The target is a restriction system protein Mrr-like N-terminal domain-containing protein from Pseudomonadota.

Target sequence: MSVTRSDLTPWILTALNDLGGEAKIVTIAKHIWDKHENDLRSAGDLFYTWQYDMRWAAMKLRQSGKLAASDDTERGRWAIKK

Starting antibody Fv, with heavy (H:) and light (L:) chains each numbered sequentially: VH: QVQLQESGPGLVKPSETLSLTCTVSGGSISSIFTFWGWIRQPPGKGLEWIGSIDYKEYTLYNPSLKSRVTISVDTSKNQFSLKMNSMTAADTAVYYCAREGGLSEDDDYPPPSPSFAYWGQGTLVTVSS VL: QSALTQPPSVSGAPGQRVAISCTGSSANVLEDQDVHWYQQLPRTAPKLLIYGDVFRPSGVPDRFSGSQSGTSASLVITGLQPEDEADYFCQSFIRSLSRHVFGTGTKVTVL

Modelled complex:
């Protein structure tokens, strides 16, 4: 089954939950990679762009009230909205 | 801090095979999120991407060259290589290896789509009879 | 080979502003694609100058800026300096073609 950039939104939330609710972007990306490398490798263009598409996914999570605003965290860190 | 260096012959006869190696230092070729690319530039002309590979040998080629190009990786030597068959005068160019993509702990933002942040110095390959 | 279209050359006096366009074609559509820019000094390898349309790597002066407007991208150099005389290339990964495409290149001349 092909994965899309929309799959990044639940993967970011799962990573943040496993990492204690807040983490550096690179740490979130590594968690996603450790769990979903094979999915990403079969995802065509997303395999080349998924790290950038994480920015799109974070925006969607903020718009839906699930991710803390960028002003509420240190630069380069994302957090679940409490 | 990552450095790339091309090596191989500077002269290739027509119809023969070019073989180049890129040695990576200051970092591991097995870095996650990372692709290793070959790009060439004919004298006085623009840049042409040849292909890219990751450490598990997921490989993407420029469709215009794919019938005669093979890229490979040797993680034990921290190297990746280019072979290009059936060389002609039109293949005379400077050949670059480059690191494509990659996150680091120092990034404050998600990385953009793939770019080539680290380049080797380039090696001129001349195809001449 | 398809390429992204750039003007062959632009020029300006020291301190002036120059702009370089990068335009896709029907074969290389830039809409919704990131554009990266490289500076190539004479007889050297290209150096990443701008990535993701607008971001500067560490060490790149803020007189270099990038932007994108749907179908094209632009690199702007303000306060032009003699050391800015170089070739400039845009590049994008074109998702529909699954390949990297470079621009035709622009020579910047400082008068």
């Amino acid at each position: 089954m092909s994965v899309t950039r929309s799959d990044l939104t639940p993967w970011i939330l799962t990573a943040l939950n496993d990492l204690g609710g807040e983490a550096k972007i690179v740490t979130i990306a590594k968690h996603i990679w450790d769990k979903h490398e094979n999915d990403l490798r079969s995802a065509g263009d997303l395999f080349y762009t998924w790290q950038y598409d994480m920015r799109w996914a974070a925006m969607k999570l903020r718009q839906s009230g699930k991710l803390a605003a960028s002003d509420d965290t240190e630069r380069g860190r994302w957090a679940i909205k409490k | 801090q990552v450095q790339l260096q091309e090596s191989g012959p500077g002269l290739v006869k027509p119809s023969e095979t070019l073989s180049l190696t890129c040695t990576v230092s200051g970092g591991s070729i097995s870095s996650i999120f990372t692709f290793w690319g070959w790009i060439r530039q004919p004298p006085g002309k623009g840049l042409e991407w040849i292909g890219s590979i990751d450490y598990k040998e997921y490989t993407l080629y420029n469709p215009s060259l794919k019938s005669r190009v093979t890229i490979s990786v040797d993680t034990s030597k921290n190297q990746f290589s280019l072979k290009m068959n059936s060389m002609t005068a039109a293949d005379t160019a400077v050949y670059y290896c480059a690191r494509e993509g990659g996150l680091s702990e120092d990034d404050d933002y998600p990385p953009p789509s793939p770019s080539f942040a680290y380049w080797g110095q380039g090696t001129l390959v001349t195809v001449s009879s | 080979q398809s390429a992204l279209t750039q003007p062959p050359s632009v020029s300006g006096a020291p301190g002036q502003r120059v702009a370089i366009s990068c335009t896709g074609s029907s074969a290389n559509v830039l809409e919704d694609q990131d554009v990266h820019w490289y500076q190539q000094l004479p007889r050297t390898a290209p150096k990443l100058l701008i990535y993701g349309d607008v971001f500067r790597p560490s060490g790149v002066p803020d007189r270099f800026s990038g932007s994108q407007s749907g179908t094209s991208a632009s690199l702007v150099i303000t306060g032009l300096q003699p050391e800015d005389e170089a070739d400039y290339f845009c590049q994008s990964f074109i998702r529909s073609l699954s390949r990297h495409v470079f621009g035709t290149g622009t020579k910047v001349t400082v008068l």

Every structure and binding outcome here is a prediction drawn from a modeled interface, not a measurement.

## Variant 1: L:R95Y

Problem: Make a call on L:R95Y in CDR-L3: keep, cut, or indifferent?

Solution: Cut; predicted binding worsens sharply, and the starting design remains the running best. L:Arg95 forms a salt bridge with target Asp53, hydrogen-bonds to Thr49 and rests against Asp45. Removing a positive charge from this acidic patch is plausibly costly, but the variant cannot be placed reliably on the target, so tyrosine's contacts are unknown.

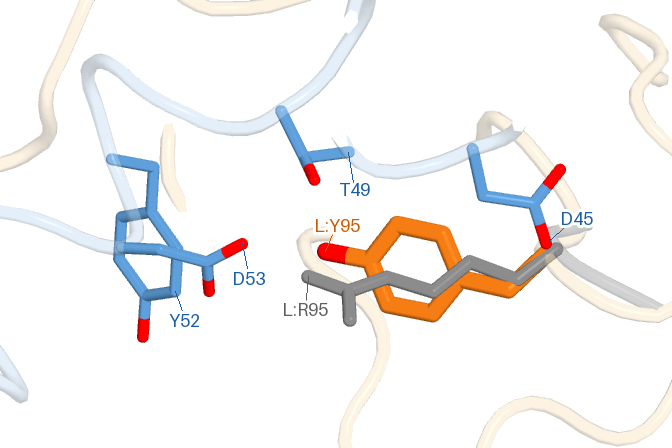
L:R95Y is laid onto the earlier pose beside target Asp45, Thr49, Tyr52 and Asp53, with the old side chain gray, the new one orange and target residues blue. Each close-up shows one of several predicted models, with close polar atoms joined by dashes; the text goes by what most predictions agree on, which may be fewer bonds.

## Variant 2: H:L60V

Problem: Say we engineer H:L60V into CDR-H2. Gain, loss, or no real change in binding?

Solution: A predicted gain, making this the running best. Both leucine and valine lie against target Tyr48, but the shorter valine may let its neighbors settle more favorably. H:Glu100 now hydrogen-bonds to target Tyr48, H:Asp54 meets target Phe47, and H:Tyr58 trades its Tyr48 contact for a hydrogen bond to the target Gly44 backbone. The gain comes despite losing the H:Asp108 salt bridge to target Arg75 and the H:Pro110 contact with target Arg55.

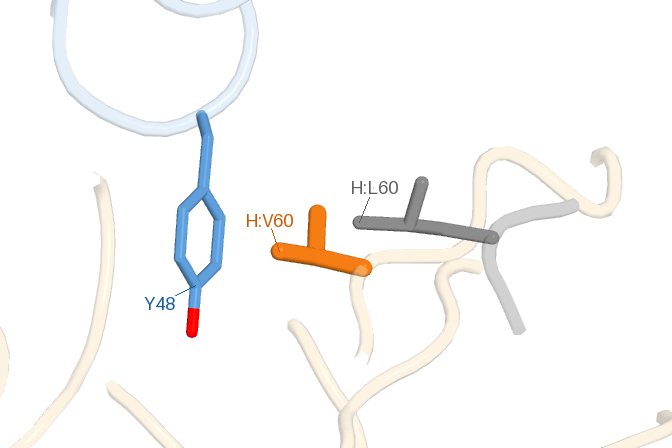
H:L60V is shown beside target Tyr48.

## Variant 3: H:F33T

Problem: Frankly, is H:F33T in CDR-H1 bad news for binding?

Solution: Yes, predicted binding suffers, and the swap is dropped. H:Phe33 nestles among target Ala29, Lys30, Trp33, Trp50 and Gln51, with its backbone hydrogen-bonded to Gln51. Threonine reaches only the tryptophans, so it is probably too small to fill this site.

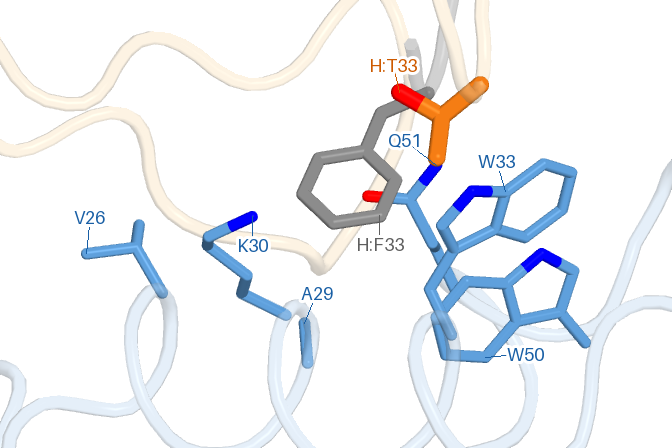
H:F33T is shown among target Ala29, Lys30, Trp33, Trp50 and Gln51.

## Variant 4: H:Y58L

Problem: Does the antibody bind the target better with H:Y58L in CDR-H2?

Solution: No, it is predicted to bind far worse, so the running best stands. H:Tyr58 leans on target Phe47 and hydrogen-bonds to the Gly44 backbone, whereas leucine retains only Phe47. A broad aromatic ring seems to suit this surface better than a branched aliphatic group. A new salt bridge from L:Asp34 to target Arg55 does not compensate.

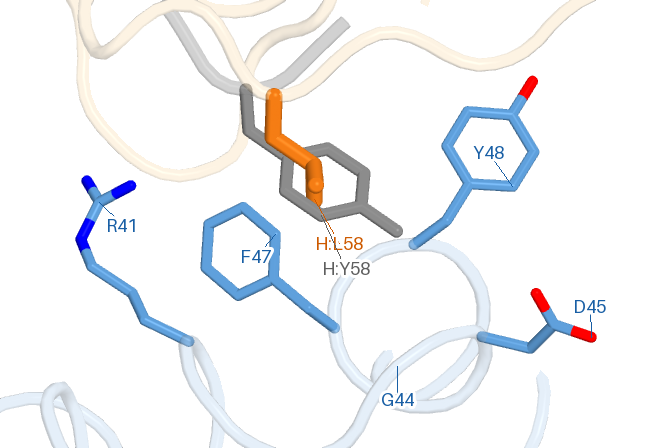
H:Y58L appears with target Gly44, Phe47 and Tyr48.

## Variant 5: H:V60Y

Problem: Is H:V60Y in CDR-H2 a neutral change as far as binding goes?

Solution: No, it is predicted to be strongly detrimental, and valine stays. Tyrosine still meets target Tyr48, but the contacts that arrived with valine, at H:Asp54, H:Tyr58 and H:Glu100, all vanish, although others form. Together with the leucine comparison, this suggests that bulk here crowds the arrangement around target Phe47 and Tyr48.

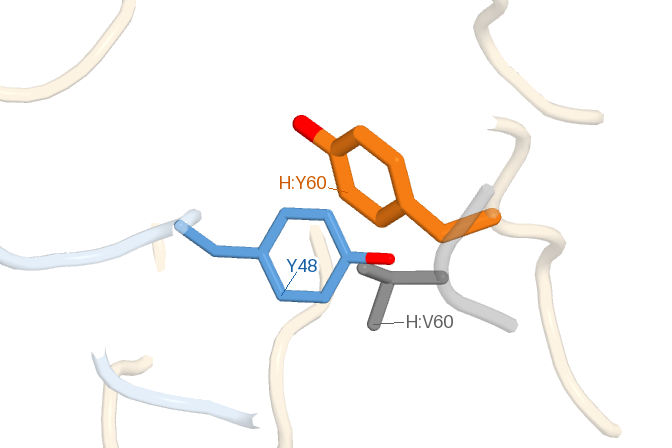
H:V60Y appears next to target Tyr48.

## Variant 6: H:F33Y

Problem: Is the interaction with the target likely to be reinforced by H:F33Y in CDR-H1?

Solution: No, it is predicted to be badly undermined, and phenylalanine stays. Tyrosine preserves most contacts and adds a hydrogen bond to the target Lys30 backbone, but loses touch with Ala29. That alone hardly explains so large a drop. One possibility is that this snug, largely nonpolar site accommodates a hydroxyl poorly.

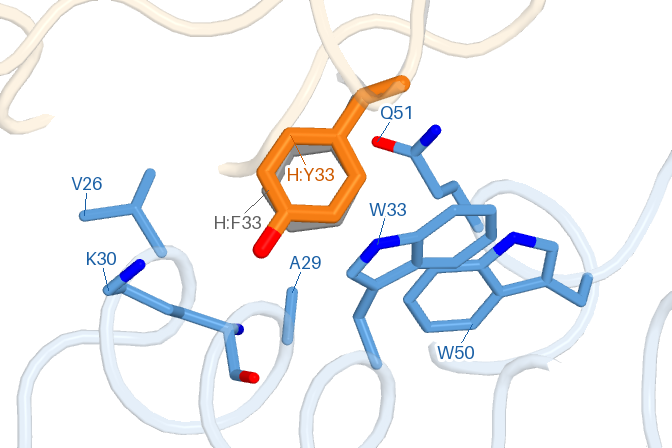
H:F33Y is drawn with target Ala29, Lys30, Trp33, Trp50 and Gln51.

## Variant 7: H:D108Y

Problem: What is the call on H:D108Y in CDR-H3: keep, cut, or indifferent?

Solution: Indifferent; predicted binding is about flat, so the swap is not carried forward. In the running best, H:Asp108 only grazes target Gly76. Tyrosine lies against target Arg75 and L:Arg95 picks up target Thr49, while H:Phe33 loses its backbone hydrogen bond to target Gln51. These changes may roughly cancel.

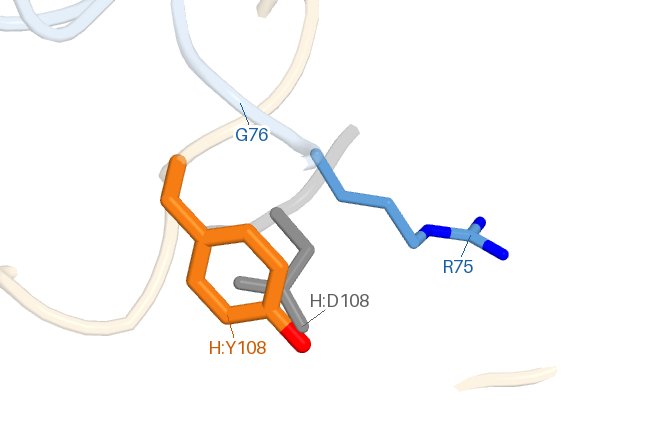
H:D108Y is shown near target Arg75 and Gly76.

## Variant 8: H:D54G

Problem: Suppose H:D54G goes into CDR-H2. Gain, loss, or no real change in binding?

Solution: A large predicted loss, leaving the running best unchanged. H:Asp54 forms a salt bridge with target Arg41 and touches Phe47, while glycine makes no lasting contact. Some contacts appear elsewhere, but H:Phe35 loses target Phe47 and H:Tyr58 its hydrogen bond to target Gly44. The missing charge pair, and perhaps a looser loop, could explain the damage.

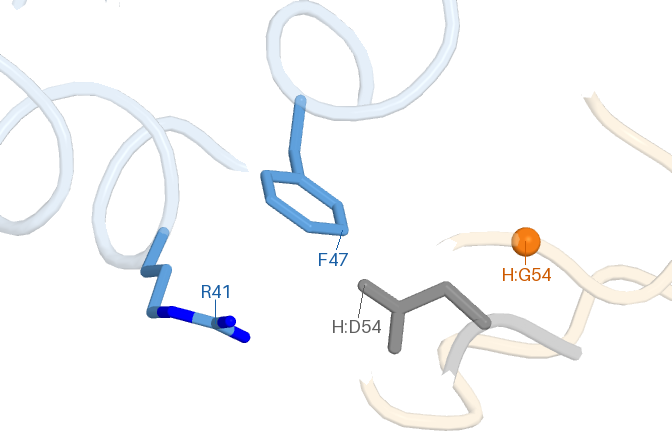
H:D54G is shown with target Arg41 and Phe47.

## Variant 9: L:F93H

Problem: Put plainly, is L:F93H in CDR-L3 bad news for binding?

Solution: Yes, modeled binding suffers greatly, and the swap is discarded. Both rings sit against target Tyr48 and Thr49, and H:Pro111 even gains target Ile25, so the contacts do not explain the result. The smaller, more polar histidine may simply be a poorer partner for an aromatic surface.

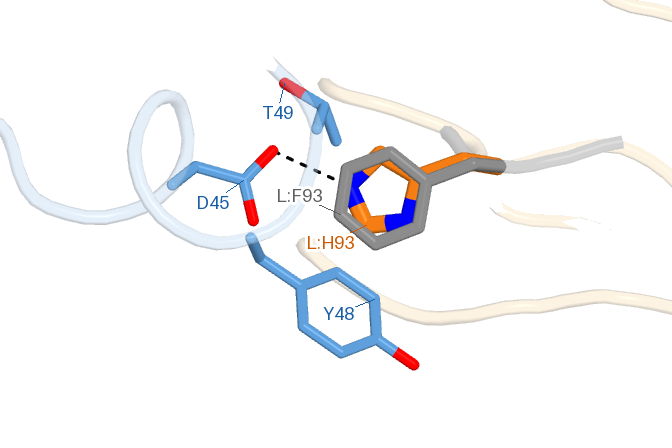
L:F93H appears with target Asp45, Tyr48 and Thr49, the old binder laid onto the new pose.

## Variant 10: H:S104I

Problem: Does the antibody bind better with H:S104I in CDR-H3?

Solution: No, predicted binding is about the same, and serine stays. H:Ser104 merely brushes target Val26, and isoleucine finds no steady partner, so its hydrophobic surface probably goes unused. Elsewhere, salt bridges form from H:Asp108 to target Arg75 and from L:Asp34 to target Arg55, while H:Phe33 loses its backbone hydrogen bond.

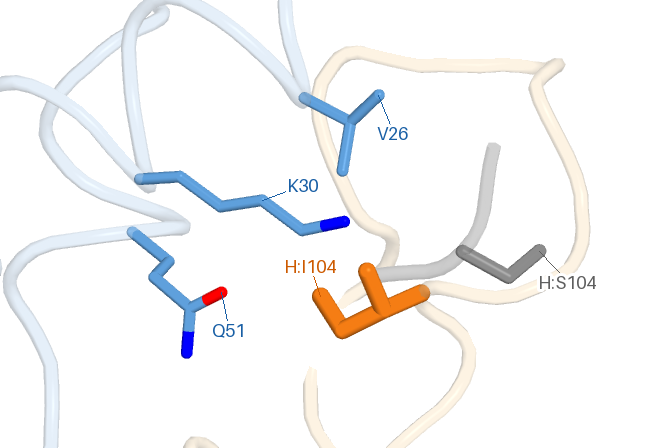
H:S104I is drawn near target Val26, Lys30 and Gln51.

## Variant 11: H:F35M

Problem: As far as binding goes, is H:F35M in CDR-H1 neutral?

Solution: No, it is computed to be highly detrimental and is left behind. Like H:Phe35, methionine touches target Phe47 and Tyr48, but the antibody shifts on the target. H:Glu100 loses its hydrogen bond and packing with target Tyr48, and H:Tyr58 its bond to target Gly44. The rigid ring may brace this region in a way that flexible methionine cannot.

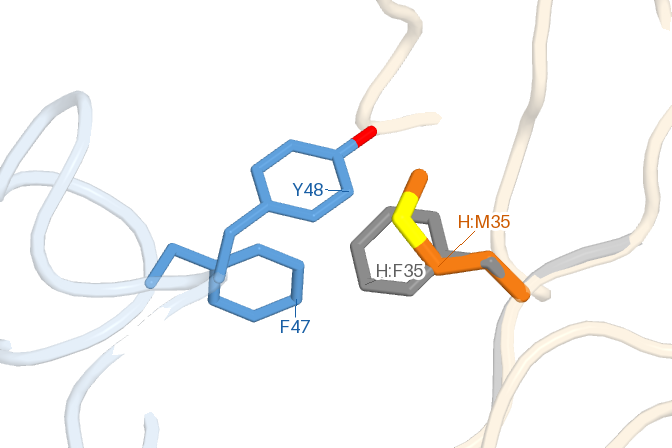
H:F35M appears with target Phe47 and Tyr48, the old binder laid onto the new pose.

## Variant 12: L:F93E

Problem: Is L:F93E in CDR-L3 likely to reinforce the interaction?

Solution: No, it is expected to undermine it severely, so the running best holds. L:Phe93 covers target Tyr48 and Thr49, but the glutamate variant yields no trustworthy bound structure for comparison. Since histidine also fares badly, this position appears to need a nonpolar ring.

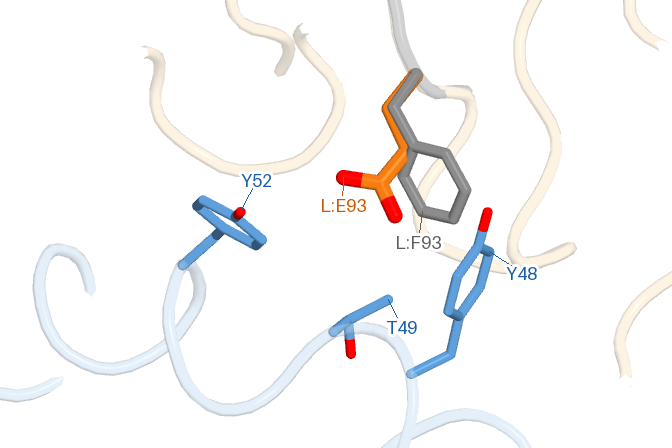
L:F93E is laid onto the earlier pose beside target Tyr48, Thr49 and Tyr52.

## Variant 13: H:Y58W

Problem: Make a call on H:Y58W in CDR-H2: keep, cut, or indifferent?

Solution: Keep; predicted binding improves, and the swap joins H:L60V in the running best. Tryptophan gives up tyrosine's hydrogen bond to the target Gly44 backbone but spans both Phe47 and Tyr48. Leucine loses the same bond and fares far worse, which suggests that aromatic coverage matters more here than the bond itself.

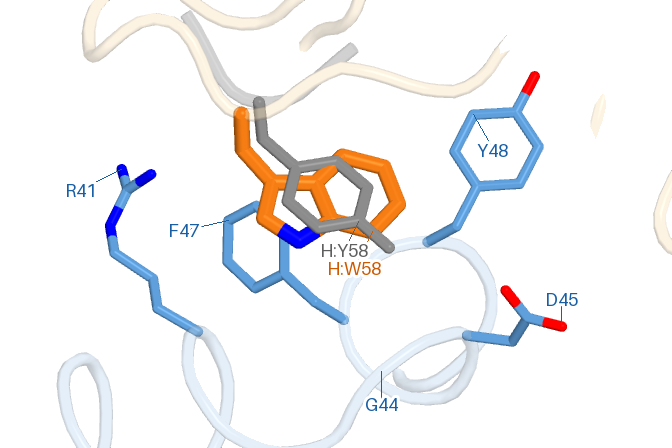
H:Y58W is shown with target Gly44, Phe47 and Tyr48.

## Variant 14: H:P112I

Problem: Say we build H:P112I into CDR-H3. Gain, loss, or no real change in binding?

Solution: A predicted gain, and the running best takes on this swap too. Proline and isoleucine both only skim target Tyr52 and Arg55, so the benefit is probably indirect, perhaps from freeing the loop of proline's backbone constraint. The H:Glu105 backbone now hydrogen-bonds to target Lys24, H:Pro111 meets target Trp78, and framework H:Trp49 reaches target Tyr48. In exchange, H:Pro110 leaves target Ile25 and H:Pro114 leaves target Tyr52.

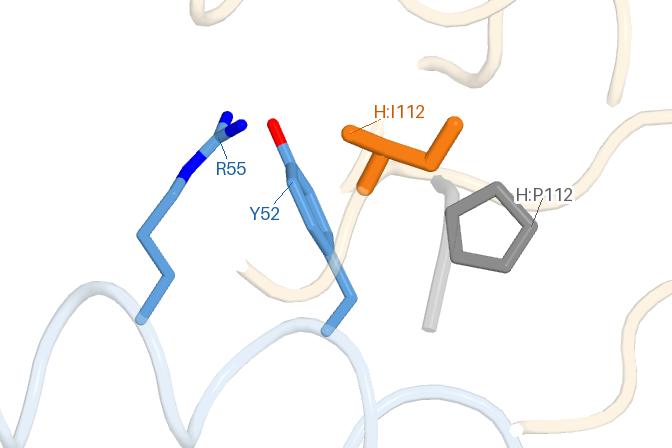
H:P112I is drawn beside target Tyr52 and Arg55.

## Variant 15: L:R95K

Problem: Honestly, is L:R95K in CDR-L3 bad news for binding?

Solution: Yes, predicted binding suffers, and arginine stays. Lysine preserves the salt bridge to target Asp53 and the contact with Tyr52. Unlike arginine, it does not rest against target Arg5, yet it remains near that like charge. Packing is also lost between H:Asp108 and target Arg75, and between L:Ser98 and target Asp45. Charge alone seems insufficient, and arginine's flat guanidinium group may fit better.

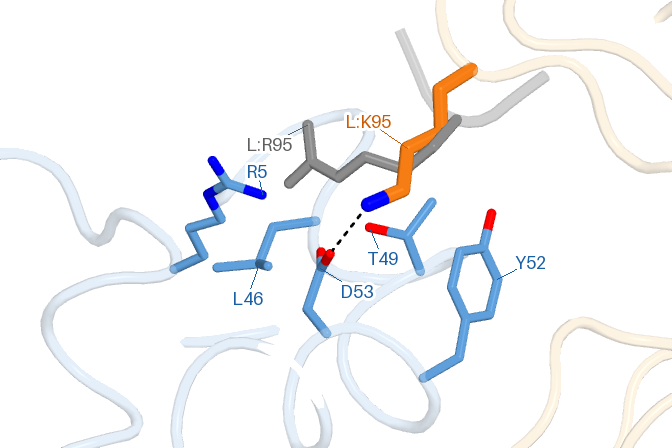
L:R95K is shown among target Arg5, Tyr52 and Asp53.

## Variant 16: L:R95N

Problem: Does the antibody bind the target better with L:R95N in CDR-L3?

Solution: No, it is predicted to bind worse, and the running best is unchanged. Asparagine loses arginine's salt bridge to target Asp53 and its contact with Arg5, and scarcely reaches Tyr52. It is probably too short, as well as uncharged, and a new contact between H:Tyr109 and target Arg75 does not make up the difference.

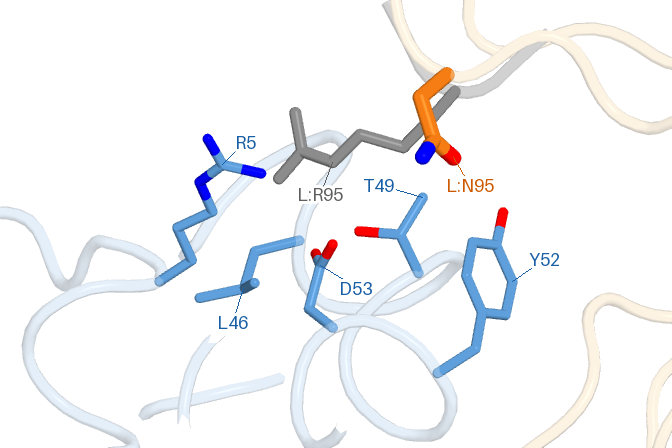
L:R95N appears with target Arg5, Tyr52 and Asp53.

## What this target wants

The best design overall carries H:L60V, H:Y58W and H:P112I. Its interface is modeled with confidence, and it is predicted to bind far better than the starting antibody.

Final sequence: VH: QVQLQESGPGLVKPSETLSLTCTVSGGSISSIFTFWGWIRQPPGKGLEWIGSIDYKEWTVYNPSLKSRVTISVDTSKNQFSLKMNSMTAADTAVYYCAREGGLSEDDDYPPISPSFAYWGQGTLVTVSS VL: QSALTQPPSVSGAPGQRVAISCTGSSANVLEDQDVHWYQQLPRTAPKLLIYGDVFRPSGVPDRFSGSQSGTSASLVITGLQPEDEADYFCQSFIRSLSRHVFGTGTKVTVL

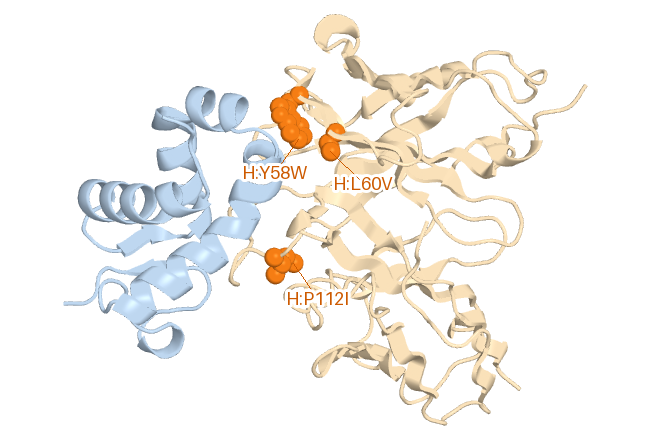
The whole final complex shows the target in pale blue and the binder in pale orange, with the side chains from H:L60V, H:Y58W and H:P112I as orange spheres.

The predictions favor surrounding the target's helical Phe47 and Tyr48 with aromatic side chains: H:Phe35, H:Trp58 and L:Phe93. Beside them, they favor compact H:Val60, which may leave room for H:Glu100 to hydrogen-bond to target Tyr48. The site lined by target Trp33 and Trp50 prefers the plain ring of H:Phe33 to either threonine or tyrosine.

Around this core, the predictions favor matched charges, with H:Asp54 facing target Arg41 and L:Arg95 facing target Asp53. In CDR-H3, H:Ile112 is preferred to proline, apparently for its effect on the loop, while the larger side chains tried at H:Ser104 and H:Asp108 bring no clear benefit.

The changes to avoid, on these predictions, are trading the core rings for smaller, more flexible or more polar side chains, adding bulk at H:Val60, removing the H:Asp54 side chain, and replacing L:Arg95, even with lysine.